Tuning a minibinder against a phasin domain

The surface this binder covers belongs to a bacterial phasin domain-containing protein. It is a mostly helical face, where methionine, leucine and isoleucine side chains lie among charged ones, together with a loop that offers both nonpolar side chains and backbone groups for hydrogen bonding.

The target sequence: MNIEQHMAAATRIERSLQKCTVQDWEMKIEGAMLAGTHWLNATLHRMGVTQPAADVFHSYLLTVNEYRRLCVAADETVRALSEIEDLRPPFVRGNWQGAQAAADRALALLSAIRVKVTQAG

The starting design, a minibinder of 71 residues with three helices: RFARFIERLRAFRRRVASSADEALLVDDFIESWFRFERGASGVLRRYKNDDDVDESDARRFRSIEEDLFFF

Predicted complex (target, then binder):
């Protein structure tokens, strides 16, 4: 997926997230992961670190060496997305208390990713 | 796990899709989510055939695959 397609997809997902309410913590966390991943792929393609044929899908599916290389290029974005990813097991697949706060954190991290990626471009 | 999230996704769609435009927006979200799951599954399959993956990474990926709904 090229840079423009990623940015457009991230923007559409963020519009869907605006319709979430306090009861939609799972959608907020999943949507933050999806949109954040699109923002990450857009900036990695822009930097020439990855090609459109080789999108990243999850930070936890990176080897330790791959994770380090991506952090050299886009440290804040990779770390923020990894934090969003860590919210999914307890609050999307599980039923831990504090899911609304976790969803708010996920959306705050997504906003930081968007700002970082769109400021650079 | 999967069934519960799909039910919540359908409930979300019913609640927010009051027009054709809103329905398309939610369907784009759903399609992106499924495309992402297919991409993640492809990464895991490629990893299984890569002898250069460190043992600690291989062990971690096997654990993720067993829990994989949608990575």
């Amino acid at each position: 997926m090229n840079i423009e397609q990623h940015m457009a997809a991230a923007t559409r997902i963020e519009r869907s997230l605006q319709k979430c309410t306090v009861q939609d913590w799972e959608m907020k966390i999943e949507g933050a992961m999806l949109a954040g991943t699109h923002w990450l792929n857009a900036t990695l393609h822009r930097m020439g670190v990855t090609q459109p044929a080789a999108d990243v899908f999850h930070s936890y599916l990176l080897t330790v060496n791959e994770y380090r290389r991506l952090c050299v290029a886009a440290d804040e974005t990779v770390r923020a997305l990894s934090e969003i990813e860590d919210l999914r097991p307890p609050f999307v697949r599980g039923n831990w208390q504090g899911a609304q706060a976790a969803a708010d954190r996920a959306l705050a991290l997504l906003s930081a990713i968007r700002v970082k990626v769109t400021q650079a471009g | 796990r999967f069934a519960r999230f799909i039910e919540r996704l359908r409930a979300f769609r019913r609640r927010v899709a009051s027009s054709a435009d809103e329905a398309l927006l939610v369907d784009d979200f759903i399609e992106s989510w499924f495309r992402f799951e297919r991409g993640a599954s492809g990464v895991l399959r490629r990893y299984k055939n890569d002898d250069d993956v460190d043992e600690s990474d291989a062990r971690r990926f096997r654990s993720i695959e067993e829990d994989l709904f949608f990575f």

Every structure and outcome here is a computational prediction, and none is measured. Each round alters the parent sequence, meaning the best design so far.

Q: In round 1, what do F12I and R60V do?

A: The calculation strongly disfavors the pair. Binder Phe12, in helix 1, rests against target Lys19, Cys20, Asp24 and Met27, while binder Arg60, in helix 3, hydrogen bonds to the backbone of target Tyr60 and Leu62. Isoleucine offers less surface and valine's side chain cannot hydrogen bond, so either could be responsible. The variant has no reliable placement.

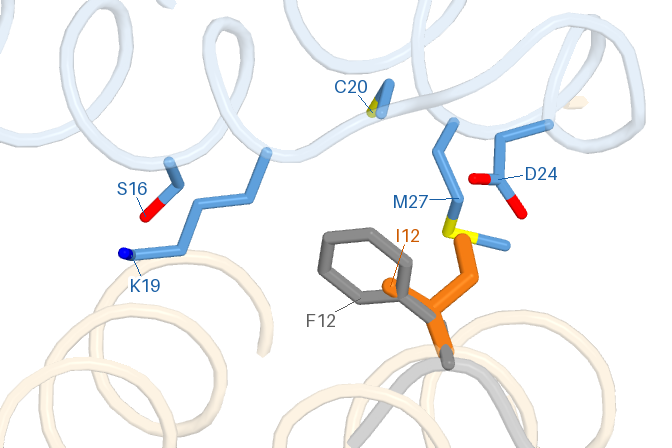
F12I laid onto the parent's pose, with the old side chain gray, the new one orange, and target residues including Lys19, Cys20 and Met27 blue. Here and below, any dashes link polar atoms that lie close in one sampled model; the text goes by what most predictions agree on, which may be fewer bonds.

Q: How does F29H fare in round 2?

A: It is computed to be unfavorable. In the parent sequence, Phe29 of helix 2 sits against target Ile13, Gly31 and Leu34. A smaller, polar ring probably suits this greasy patch less well, though the variant's position is uncertain.

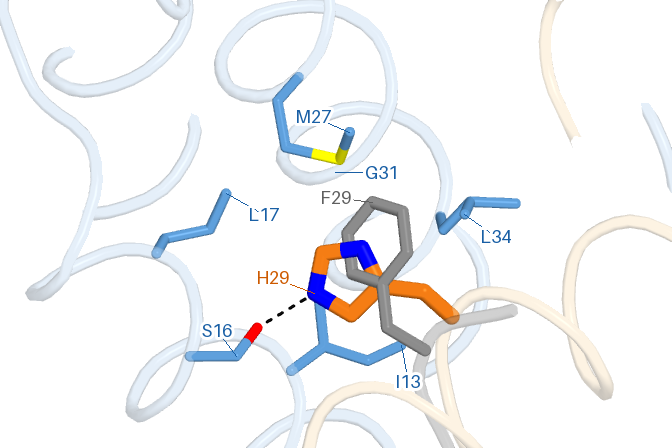
F29H beside target Ile13, Gly31 and Leu34.

Q: What about F29Y with D57G in round 3?

A: This is expected to be a much weaker binder, with no dependable pose. Tyrosine would bring a hydroxyl to that nonpolar patch. Glycine may loosen helix 3 where binder Asp57 touches target Thr63 and bonds to the Val64 backbone. The two effects cannot be separated.

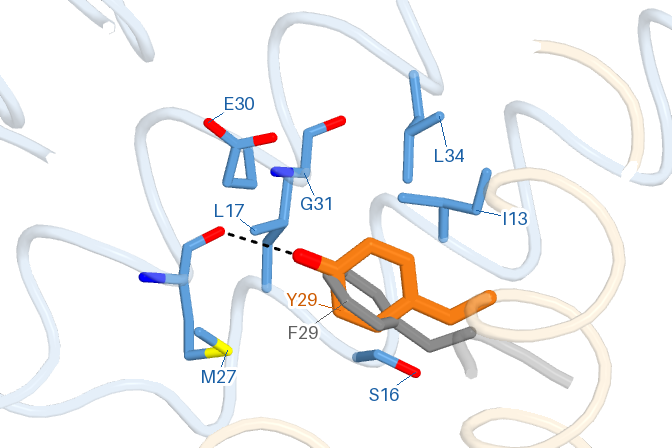
F29Y near target Ile13, Glu30 and Leu34.

Q: Round 4 brings F5M and S32D. What happens?

A: The calculation favors them, and both enter the parent sequence. In helix 1, binder Met5 keeps the ring's contacts with target Met27 and Glu30, with less contact at Glu26. In helix 2, binder Ser32 only grazes the target, whereas Asp32 lies against target His38 and hydrogen bonds to it. That bond is a plausible source of the gain, but neither change is tested alone.

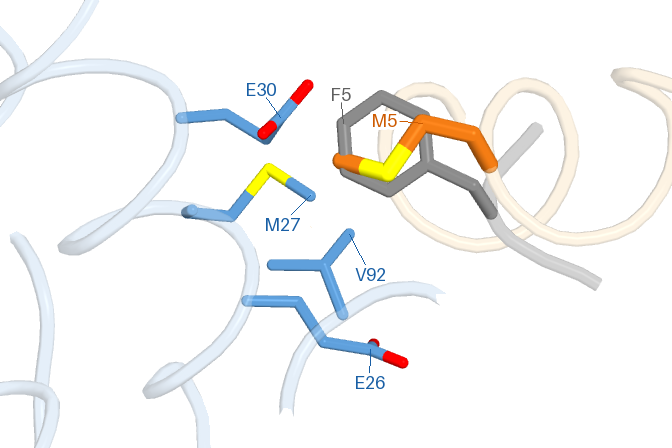
F5M with target Glu26, Met27 and Glu30.

Q: What comes of F12W and G39N in round 5?

A: The pair is computed to be favorable and is carried forward. Binder Trp12 covers target Ser16, Cys20 and Met27, trading away the contacts with Lys19 and Asp24. Binder Asn39, in helix 2, leans on target Phe57, which glycine hardly reaches. Both larger residues may fill spare room.

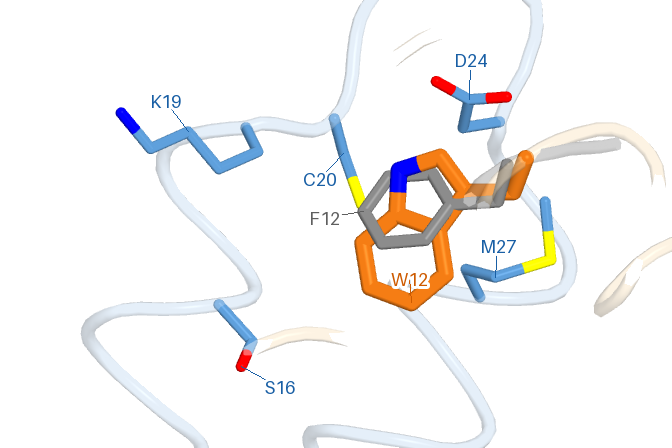
F12W among target Ser16, Cys20 and Met27.

Q: How do Y47R and L68V perform in round 6?

A: Together they are strongly disfavored by the calculation. Binder Tyr47, in helix 2, touches target Thr63 and hydrogen bonds to Glu66 and the Leu61 backbone, but arginine only skims that region. In the binder's tail, Val68 loses leucine's faint contact with target Tyr60 and Arg93. The whole binder also shifts, making the cause hard to locate.

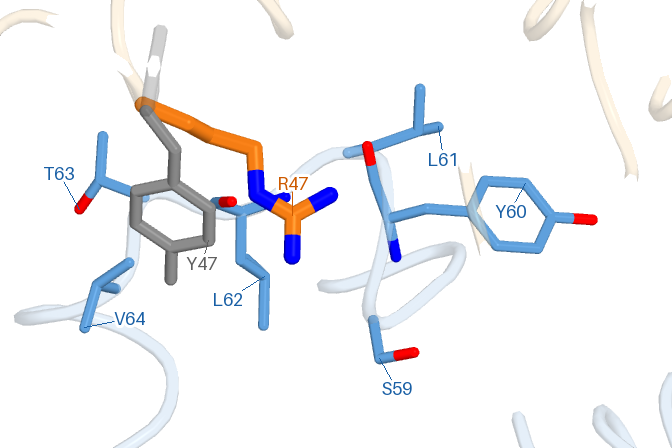
Y47R near target Leu61, Leu62 and Thr63, with the old binder laid onto the new pose.

Q: Round 7 makes V26I and F36L. What is the result?

A: A stronger binder is expected, and both helix 2 changes join the parent sequence. Binder Leu36 meets the same target residues as phenylalanine (Met33, Leu34, Thr37, Phe57 and His58), and binder Ile26 just brushes target Ser16. Elsewhere, binder Glu37 gains a hydrogen bond to target His58, while binder Asp28 loses its salt bridge to target Arg12. The helix may settle better, but the contacts give no clear explanation.

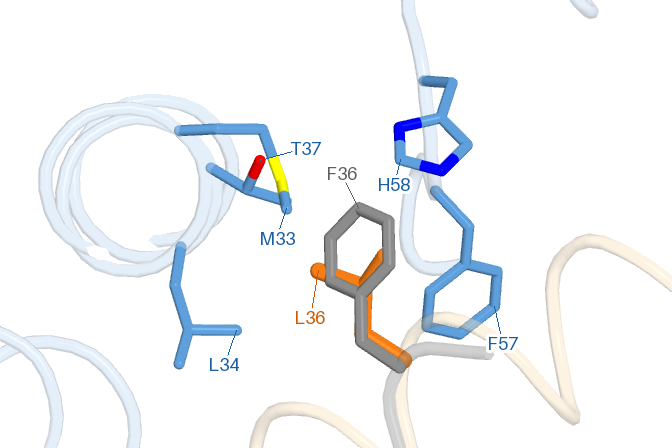
F36L against target Met33, Leu34, Thr37, Phe57 and His58.

Q: What do W12K and L44E do in round 8?

A: They are computed to be highly unfavorable, and the binder cannot be placed with confidence. Charges replace both binder Trp12, which covers target Met27, and binder Leu44 in helix 2, which touches target Leu61. Burying charge against such nonpolar partners is probably costly.

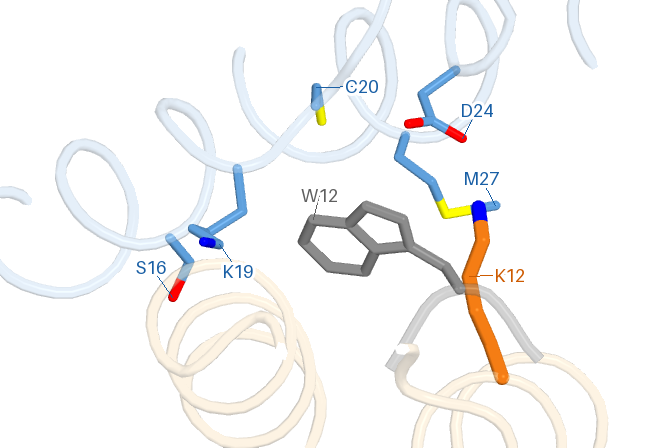
W12K laid onto the parent's pose, near target Ser16, Cys20 and Met27.

Q: And W12M with R60V in round 9?

A: The expected result is a far weaker binder, with no trustworthy pose. Methionine is nonpolar but lacks tryptophan's broad face, and valine cannot make arginine's bonds to the target backbone. R60V also appears in round 1, so it could account for much of both losses.

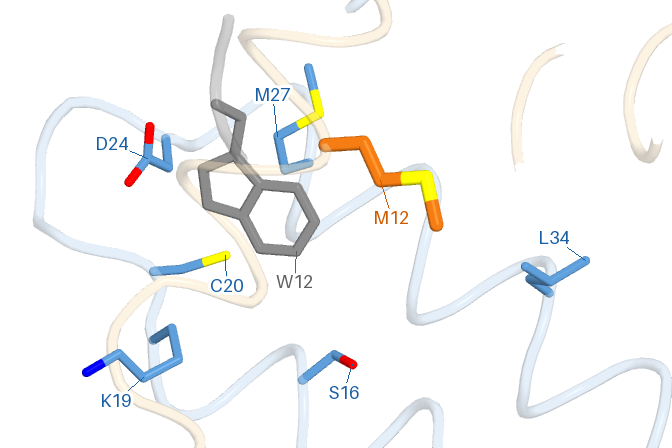
W12M laid onto the parent's pose, beside target Cys20, Met27 and Leu34.

Q: Round 10 tries F61W. How does it do?

A: The calculation disfavors it. Binder Phe61, in helix 3, lies across target Leu61, Leu62 and Thr63. Tryptophan adds a hydrogen bond to the target Leu61 backbone but gives up Leu62, and binder Phe29 loses touch with target Leu34. The bulkier ring may disturb the wider fit.

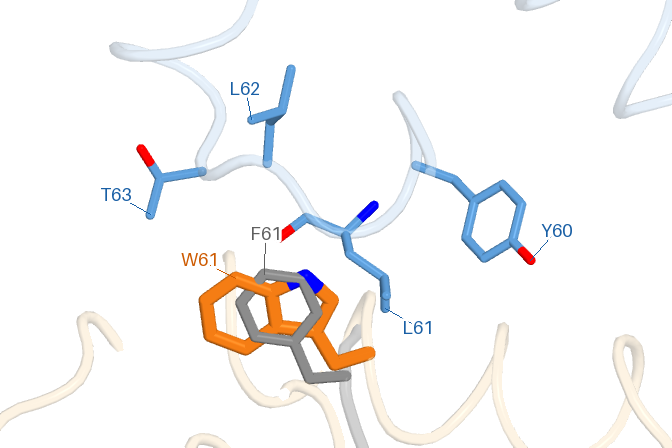
F61W with target Tyr60, Leu61, Leu62 and Thr63.

Q: What follows from D57N and L68A in round 11?

A: The pair is computed to be unfavorable. Binder Asn57 still contacts target Thr63 and Val64, and binder Ala68, like leucine, only grazes target Arg93. The cost may lie nearby: binder Arg60 trades its backbone bonds with target Tyr60 and Leu62 for a bond to Ser82, and binder Phe61 leaves target Leu61.

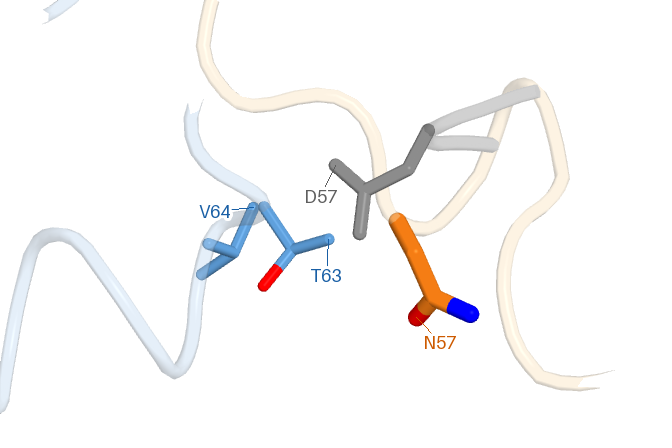
D57N next to target Thr63 and Val64.

Q: How do F29I and R60S fare in round 12?

A: They are strongly disfavored by the calculation, which leaves the binding position unresolved. Isoleucine removes the flat ring over target Gly31, and serine is probably too short to reach the target backbone as arginine does. Either loss could matter.

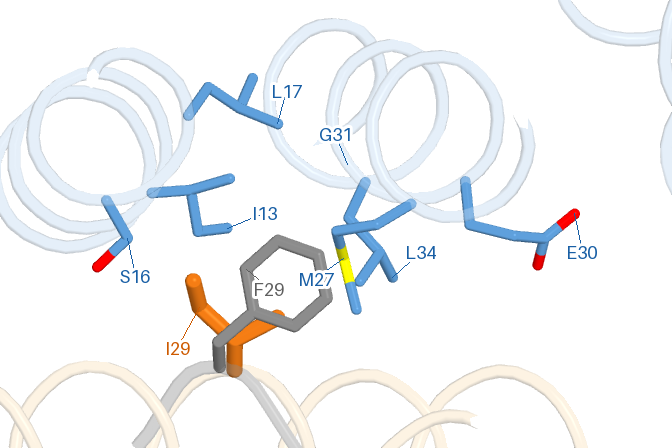
F29I near target Ile13, Gly31 and Leu34.

Q: Round 13 combines R8H and A40L. What happens?

A: A much weaker binder is expected. In helix 1, binder Arg8 forms a salt bridge with target Glu26 and bonds to the Val92 backbone, whereas histidine offers only a hydrogen bond to Glu26. In helix 2, binder Ala40 touches target His58, but leucine meets target Leu61 instead. Lost charge pairing, added bulk or both may be to blame.

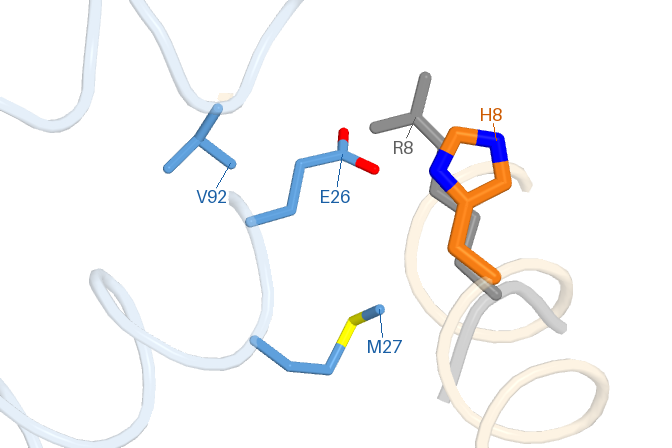
R8H with target Glu26, Met27 and Val92.

Q: What about L25M and F29W in round 14?

A: The calculation disfavors this pair. Binder Trp29 reaches the same partners as phenylalanine. In helix 2, binder Met25 keeps target Arg15 and Ser16 as neighbors but loses leucine's packing against Arg12 and its backbone hydrogen bond to Ser16. Those losses, or crowding by the larger ring, could explain the result.

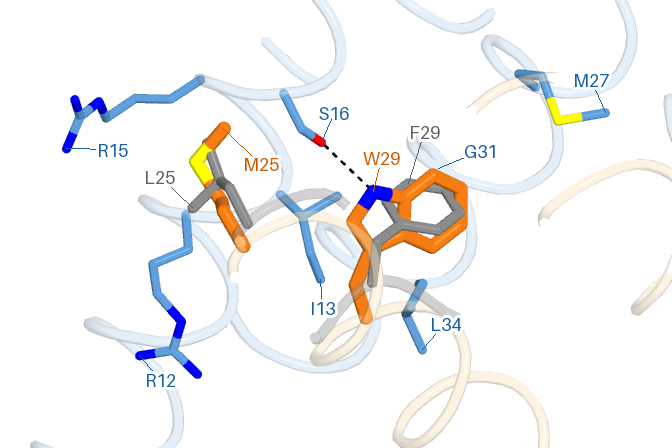
F29W and L25M near target Arg12, Ile13, Ser16 and Leu34.

Q: What do W12E and E37T do in round 15?

A: They are computed to be very unfavorable, and no reliable pose emerges. Glutamate would replace tryptophan's packing with a negative charge near target Asp24. In helix 2, binder Glu37 sits close to the like-charged target Glu30, but it also bonds to target His58 and pairs with Arg88, so threonine probably sacrifices attraction along with any repulsion.

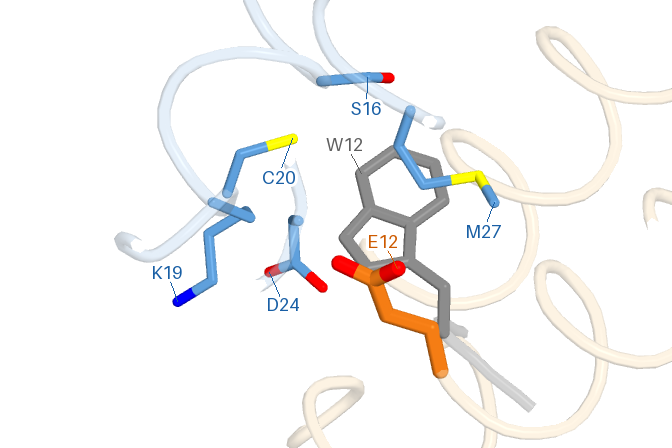
W12E laid onto the parent's pose, near target Cys20, Asp24 and Met27.

Q: Round 16 introduces E22Q and L44I. How do they compare?

A: The variant is expected to be a weaker binder. Binder Gln22, in helix 2, still touches target Lys19 but loses glutamate's salt bridge, while binder Ile44 stays on target Leu61. The missing charge is a plausible cause, even though binder Asp28 regains its pairing with target Arg12.

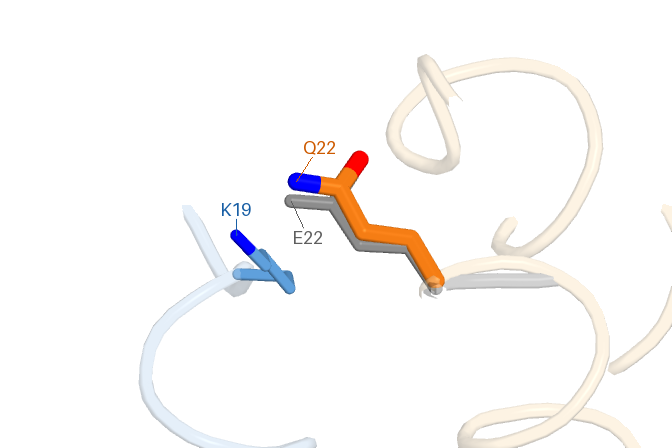
E22Q beside target Lys19.

Q: What does L68V do alone in round 17?

A: It is computed to be about neutral, so the parent sequence stays. Binder Val68 rests on target Tyr60, in place of leucine's glancing contact with Arg93. This tail position appears to contribute little either way.

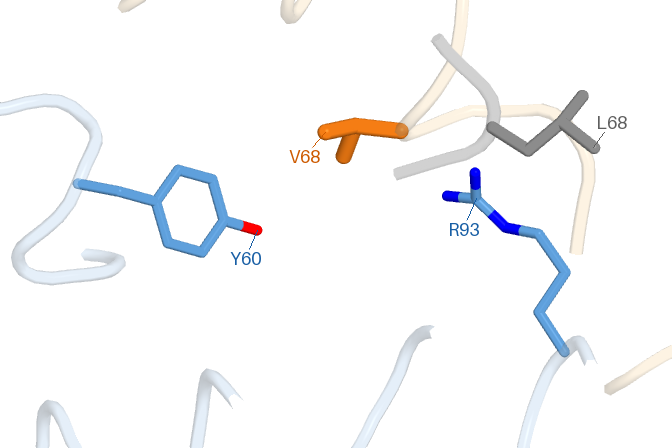
L68V with target Tyr60 and Arg93, the old binder laid onto the new pose.

Q: How do D57E and F61V perform in round 18?

A: They are disfavored by the calculation. Binder Glu57 loses aspartate's bond to the target Val64 backbone and scarcely reaches Thr63, while binder Val61 has no lasting contact where phenylalanine spans the target loop. Helix 3 seems to lose much of its grip.

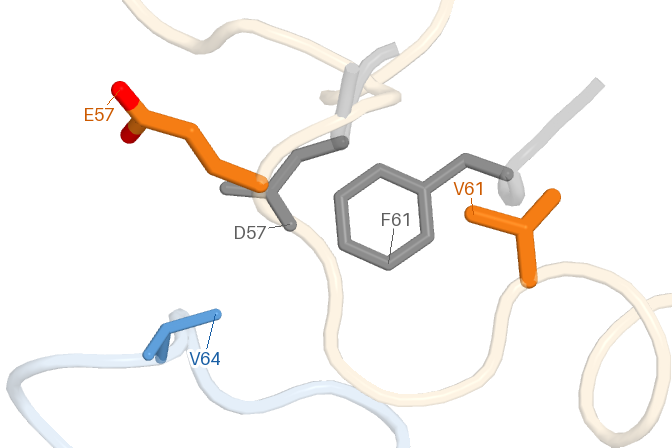
F61V and D57E with target Val64, the old binder laid onto the new pose.

Q: What does Y47R do alone in round 19?

A: The calculation favors it, and it enters the parent sequence. Binder Arg47 turns tyrosine's hydrogen bond with target Glu66 into a salt bridge and also bonds to the target Leu61 backbone, which probably explains the gain. Round 6 includes the same change, but with L68V, on an earlier parent and in a shifted pose. A disfavored pair therefore need not rule out its members.

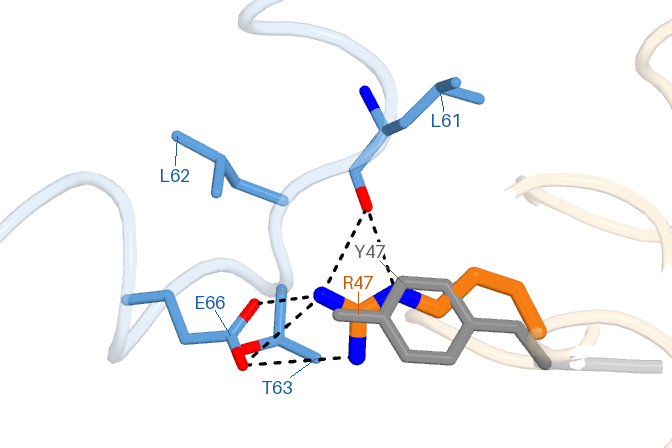
Y47R with target Leu61, Leu62, Thr63 and Glu66.

That design is the best overall. It carries F5M, F12W, V26I, S32D, F36L, G39N and Y47R, has a confidently predicted interface, and is expected to be a much stronger binder than the start.

Its sequence: RFARMIERLRAWRRRVASSADEALLIDDFIEDWFRLERNASGVLRRRKNDDDVDESDARRFRSIEEDLFFF

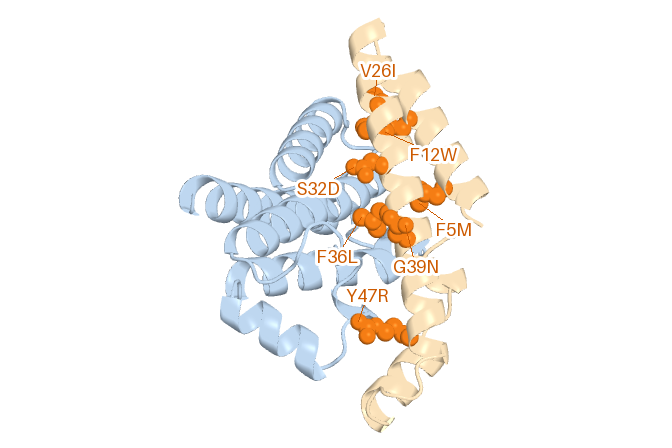
The whole final complex, with the target pale blue, the binder pale orange and the side chains that differ from the start as orange spheres.

For this target, the predictions favor a nonpolar center: binder Trp12, Met5 and Leu9 around target Met27, binder Phe29 over target Ile13, Gly31 and Leu34, and binder Leu36 against target Met33 and Thr37. Binder Val43, Leu44 and Phe61 gather around target Leu61 in the loop.

Around that center they favor matched charges, with binder Arg8, Glu22, Glu37 and Arg47 facing target Glu26, Lys19, Arg88 and Glu66, respectively. Hydrogen bonds complete the fit, from binder Asp32 to target His38 and from binder Asp57 and Arg60 to the target backbone. Only Arg47 has its gain isolated, as the other gains come in pairs.

The predictions argue against replacing binder Phe29 or Phe61, even with larger rings. With less certainty, because the changes are paired, they also argue against putting charge at binder positions 12 or 44, shortening binder Arg60, or removing the charges at binder positions 8, 22 and 37.